User: The target is methylglyoxal synthase from Leptospira interrogans serogroup Icterohaemorrhagiae serovar Lai.

Target sequence: MKEVSVPAIKRIVLIAHDNRKEDLVNWVKTHREILSKHQLYGTGTTGKLISEETELPVYRFLSGPLGGDQQIGAKIAEGDLDIVIFFWDPLTAQPHDPDVKALLRIAVLYNVPMACNRSTADYMISSPQFTKTYKKILLSYNTKVKKD

Starting minibinder: QPLGAYRLLFVFIAMGVASGDPEYASDIQLALAYAKQVVKDAGALNPDVEKFFEDSDIFIDALQKGDKKKYEEAFEKAEKFMDSQ

Predicted starting complex, target first:
Amino acid sequence: MKEVSVPAIKRIVLIAHDNRKEDLVNWVKTHREILSKHQLYGTGTTGKLISEETELPVYRFLSGPLGGDQQIGAKIAEGDLDIVIFFWDPLTAQPHDPDVKALLRIAVLYNVPMACNRSTADYMISSPQFTKTYKKILLSYNTKVKKD
Amino acid sequence: QPLGAYRLLFVFIAMGVASGDPEYASDIQLALAYAKQVVKDAGALNPDVEKFFEDSDIFIDALQKGDKKKYEEAFEKAEKFMDSQ
């Protein structure tokens, strides 16, 4: 068990399936003031859309098909991402279901908060911990998995 | 950066060895392909990295075949690489 400090300025990755992109953009618009104080990342088309619609700077990873999910997973494993907002579409299955599951497993392993819907994202951004330094616990599961 | 790609690959290998579940093979394959691309783009290929990728391939095949001794051996070699990083 290890404590890791999470900075007050969060590195937040914003991801959405096609049919969820409008919902994600609307969530970002609603919380623009808070989100403007953080470092925002997105997959290729999602990051572009958010940047255009909100004028917030968004660093763009590769698109999902080009390996963007693996980039995000690697950044989590390096301790370089603090929050994941991933609005995925359960009704229109994506060819990337293994990538979605892989990202979820990595986020769980590194105790990175992950919101997959508007309600959860609203709870997260309302937390004092969204804007403050805090310590998170990296837990050992009953396996031999290397952690930072 | 290569280190993050190595960590992602190794984490899935570790999940594979811990569970014995061949369904992790696809996660490991994708992470391996990503790591190879990152290393190529960074010009960071060397004999140790080549061996790490080879051991990862051996792990995947052994996991899919249920060859526990073989994938445990491949895991130990991959672990030694990660310890050196």
């Amino acid at each position: 068990m290890k404590e890791v400090s999470v900075p007050a300025i969060k590195r937040i990755v914003l991801i959405a399936h096609d049919n969820r992109k409008e919902d994600l953009v609307n969530w970002v618009k609603t919380h623009r003031e808070i989100l403007s104080k953080h470092q925002l990342y997105g997959t290729g088309t999602t990051g572009k859309l958010i940047s255009e619609e909100t004028e917030l700077p968004v660093y763009r990873f590769l698109s999902g098909p080009l390996g963007g999910d693996q980039q995000i997973g690697a950044k989590i494993a390096e301790g370089d991402l603090d929050i994941v907002i991933f609005f995925w579409d359960p009704l229109t299955a994506q060819p990337h279901d293994p990538d979605v599951k892989a990202l979820l497993r990595i986020a769980v392993l590194y105790n990175v908060p992950m919101a997959c819907n508007r309600s959860t994202a609203d709870y997260m951004i309302s937390s004092p911990q969204f804007t403050k330094t805090y310590k998170k616990i990296l837990l050992s599961y009953n396996t031999k998995v290397k952690k930072d | 950066q290569p280190l993050g790609a190595y960590r992602l690959l190794f984490v899935f290998i570790a999940m594979g060895v811990a569970s014995g579940d061949p369904e992790y093979a696809s996660d490991i394959q994708l992470a391996l392909a990503y790591a190879k691309q990152v290393v190529k783009d960074a010009g960071a290929l060397n004999p140790d990295v080549e061996k790490f990728f080879e051991d990862s391939d051996i792990f995947i095949d052994a996991l899919q075949k249920g060859d526990k001794k073989k994938y445990e051996e491949a895991f130990e070699k991959a672990e030694k690489f990660m310890d050196s990083q």

Expert: Every structure and outcome here is a prediction, with no binding measurement behind it.

User: What do the binder edits L30N, F75W and E79Q do?

Expert: The modelled interface improves, and this mutant becomes the parent. The start has no reliable placement on the target. Now N30 in helix 2 grazes target Q70, while in helix 4, W75 rests on target V145 and Q79 finds no lasting partner. No single edit can be credited.

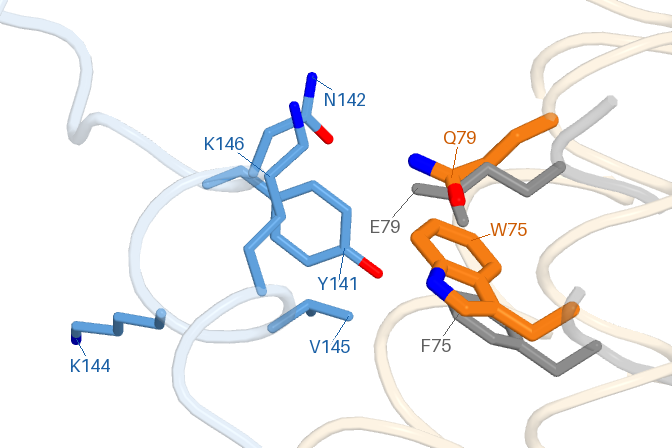
F75W and E79Q with target Y141, K144 and V145; old side chains are gray, new ones orange and target residues blue. Here and below, any dashes link polar atoms that lie close in one sampled model; the discussion ignores those that don't recur across predictions.

User: What about G4Y with E23T?

Expert: The mutant scores level with the parent, which stays. G4 has a backbone hydrogen bond to target E78, and E23 forms salt bridges with target K101 and R105. The mutant's placement is uncertain, so contacts cannot explain the tie.

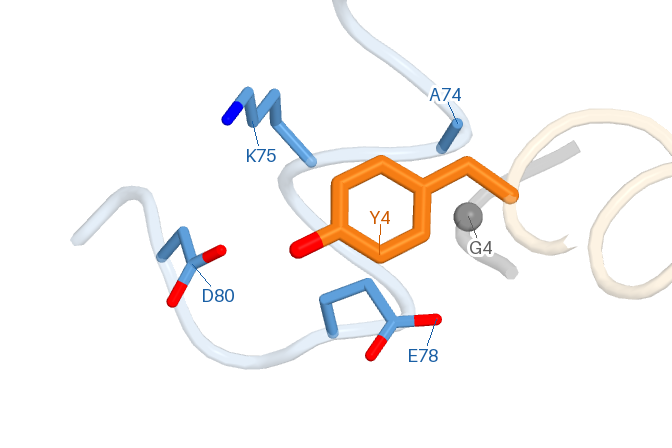
G4Y with target A74, K75 and E78.

User: And A5I with R7K in helix 1?

Expert: This pair comes out behind in the prediction. A5 only brushes target A74, as R7 does target A77 and E78, yet the mutant has no dependable docking. Bulkier isoleucine may crowd the approach, though neither edit is tested alone.

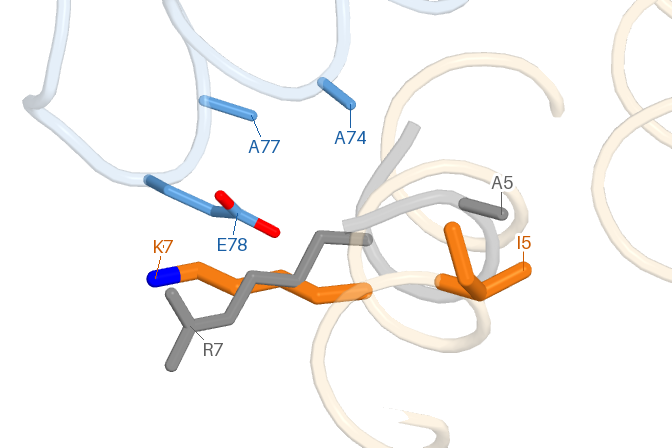
A5I and R7K with target A74, A77 and E78.

User: How does F12L fare?

Expert: It scores below the parent. F12 in helix 1 lies against target A102 and I106, and with leucine no clear binding mode emerges. The ring probably covers this nonpolar patch better than the smaller side chain.

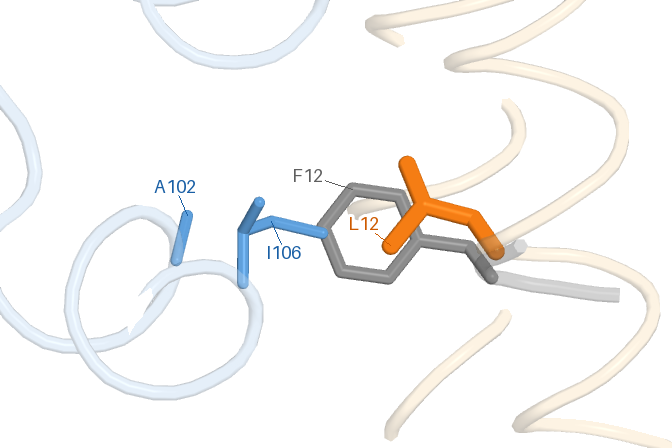
F12L with target A102 and I106.

User: What happens with G4R, F12Y and W75L?

Expert: The modelled interaction gets weaker, with no trustworthy placement. The edits add bulk beside target E78, bring a hydroxyl to the ring facing target A102 and I106, and remove the ring on target V145. Any of these could contribute.

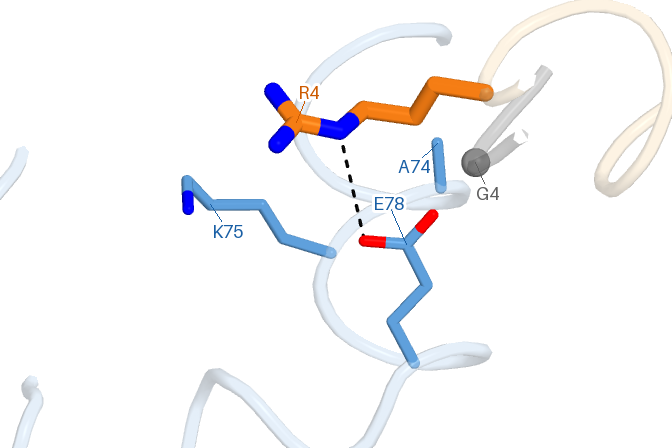
G4R with target A74, K75 and E78.

User: And A42D, W75F and S84D?

Expert: The prediction is essentially unchanged, so the parent is kept. Positions 42 and 84 make no steady contact before or after, and F75 meets target V145 more lightly than W75. Changes elsewhere may cancel out: V11 gains target I106, for instance, while M15 loses target L109.

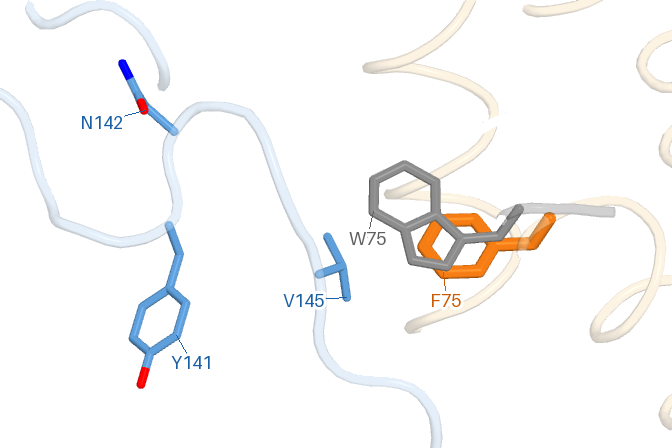
W75F with target Y141, N142 and V145.

User: What do L8D and Y34S do together?

Expert: The modelled interface deteriorates. L8 in helix 1 nestles among target Q70, G73, A74 and I106, and Y34 in helix 2 covers target Q70 and Q71. The mutant cannot be placed reliably, plausibly because burying aspartate is costly and serine offers little packing surface.

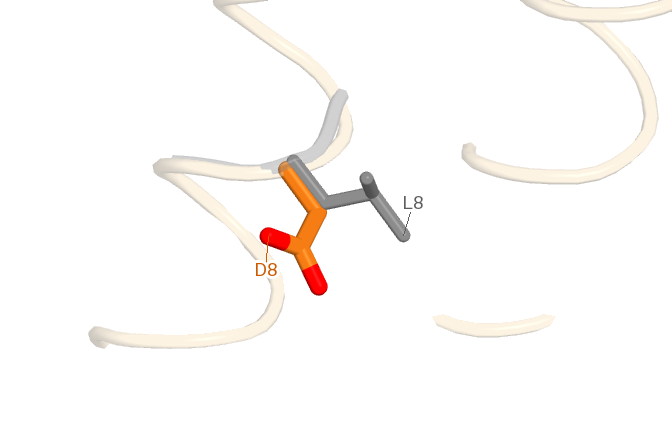
L8D, with the old binder laid onto the new pose.

User: What about W75I alone?

Expert: It comes out behind in the prediction. Tryptophan's contact with target V145 gives way to an uncertain docking. Since phenylalanine appears tolerated, this position may suit a flat ring better than a branched aliphatic group.

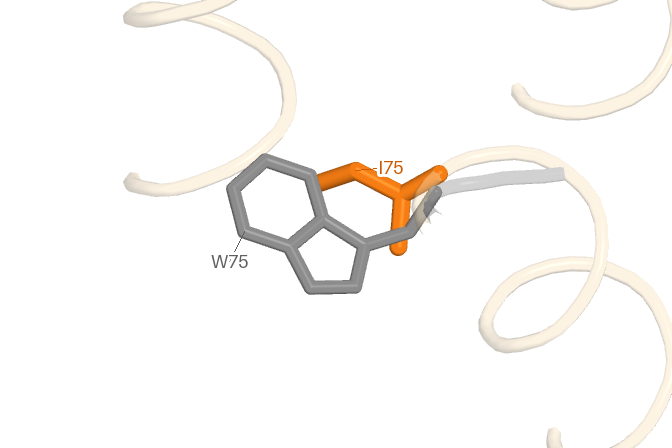
W75I, with the old binder superimposed on the new pose.

User: And Y34N alone?

Expert: That mutant scores below the parent and has no settled placement. Asparagine probably cannot replace the broad face that tyrosine lays on target Q70 and Q71, even though both partners are polar.

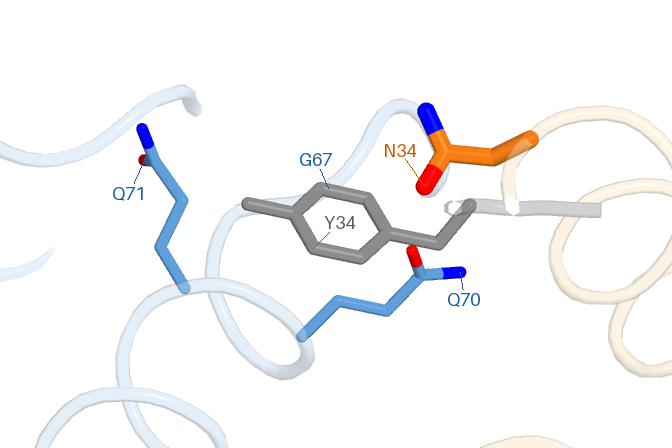
Y34N with target G67, Q70 and Q71.

User: How do D27H and W75Y fare?

Expert: The modelled interaction gets much stronger, making this the new parent. D27 in helix 2 forms a salt bridge with target R105 but sits near the like charge of target D99. H27 instead packs against target K101, A102 and R105 and hydrogen-bonds to R105. Y75 trades target V145 for a glancing contact with target K144. Less repulsion and more packing at position 27 are a likely explanation, but the edits are not separated.

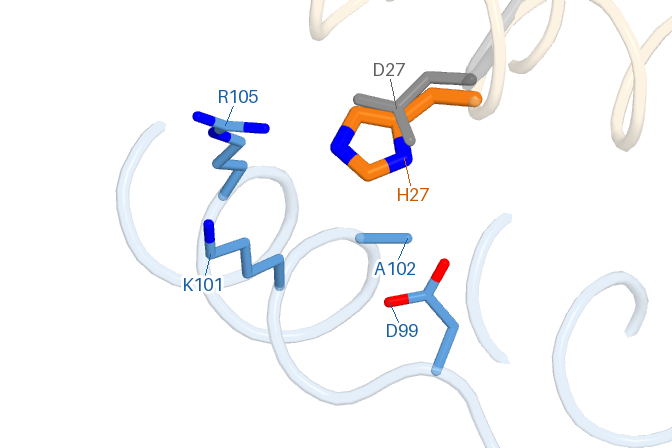
D27H with target D99, K101, A102 and R105.

User: What about G4H, M15L and N30L?

Expert: The modelled interface deteriorates sharply, leaving no reliable docking. In the parent, G4 bonds through its backbone to target E78, M15 spans target R105 and L109, and N30 skims target Q70 and D99. Crowding at 4, branching at 15 or a greasy group beside polar residues at 30 could each be responsible.

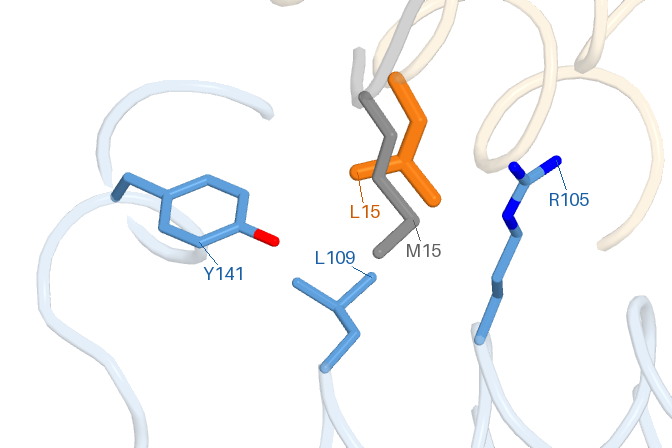
M15L with target R105, L109 and Y141.

User: What does H27Y do?

Expert: It comes out ahead in the prediction and is carried forward. Tyrosine keeps histidine's packing on target K101, A102 and R105 and the hydrogen bond to R105, although binder E23 loses its hold on K101. With the same partners at 27, the larger ring may simply fill the site better.

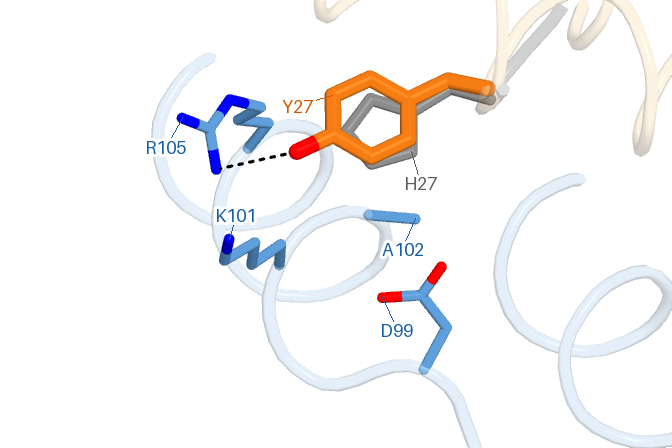
H27Y with target D99, K101, A102 and R105.

User: And L8M?

Expert: The modelled interaction gets weaker. Methionine retains target Q70, G73 and I106 but loses A74. Binder R7 gains target Y141, yet F12 leaves target I106 and M15 leaves target L109, suggesting that leucine's shape seats helix 1 better.

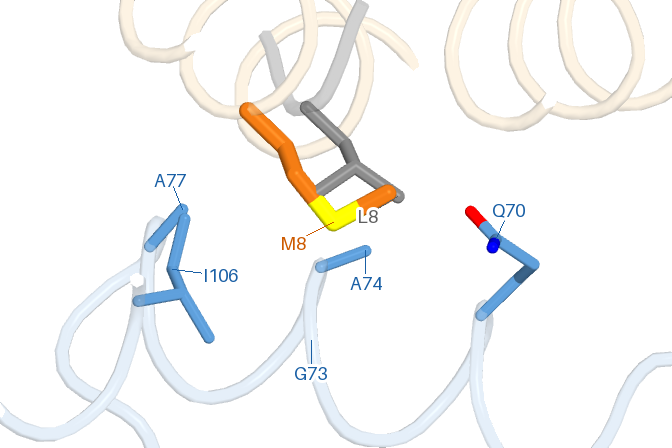
L8M with target Q70, G73, A74 and I106.

User: What happens with M15V, V17H and E23W?

Expert: This mutant scores far below the parent. V15 keeps target R105 but no longer reaches L109, H17 gives up target V145, and W23 loses the salt bridge to target R105. The binder also shifts, taking L8 off target A74 and I106. The loss cannot be pinned on one edit.

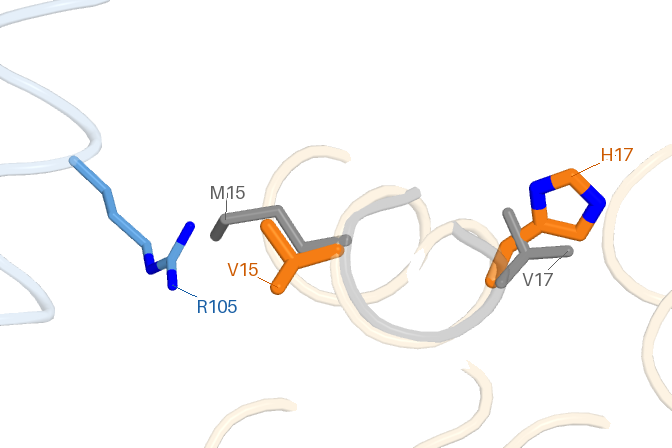
M15V and V17H with target R105, the old binder laid onto the new pose.

User: And L8V with N30Q?

Expert: The pair comes out far behind in the prediction. V8 keeps target G73, A74 and I106 but loses Q70, while Q30 turns a light touch on target D99 into a hydrogen bond. Elsewhere, V11 leaves target Y110, and R7 gains contacts but approaches the like charge of target K147. Lost packing may outweigh the new bonds, though either edit could be at fault.

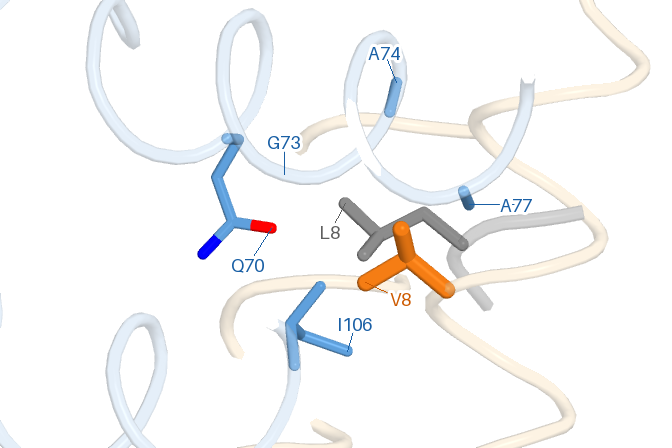
L8V with target Q70, G73, A74 and I106.

User: Which design is best overall?

Expert: The H27Y mutant, which carries D27Y, L30N, F75Y and E79Q relative to the start. It scores far above the start, and its interface is predicted with moderate confidence.

Final sequence: QPLGAYRLLFVFIAMGVASGDPEYASYIQNALAYAKQVVKDAGALNPDVEKFFEDSDIFIDALQKGDKKKYEEAYEKAQKFMDSQ

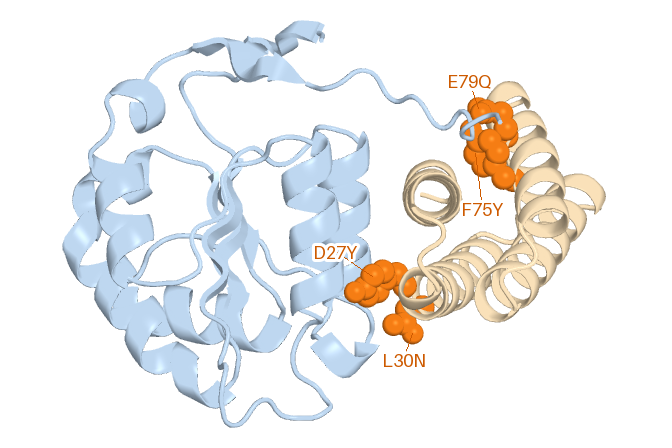
The final complex, with the target pale blue, the binder pale orange and side chains that differ from the start as orange spheres.

User: What does this target want from a binder?

Expert: On helix 1, the predictions favor closely fitting nonpolar groups: leucine at 8 against target Q70, G73, A74 and I106, and phenylalanine at 12 against target A102 and I106. On helix 2, they favor tyrosine at 34 over target Q70 and Q71, and at 27 a hydrogen-bonding ring, preferably tyrosine, against target K101, A102 and R105. Position 75 seems to prefer an aromatic residue, and in the final model Y75 hydrogen-bonds to target T143.

Binder G4, M15, V17, E23 and N30 are reasonable to keep, though the evidence comes only from combined edits. The predictions disfavor replacing the rings at 12, 34 or 75 with smaller nonaromatic groups, reshaping L8, and probably placing an acidic side chain beside target D99.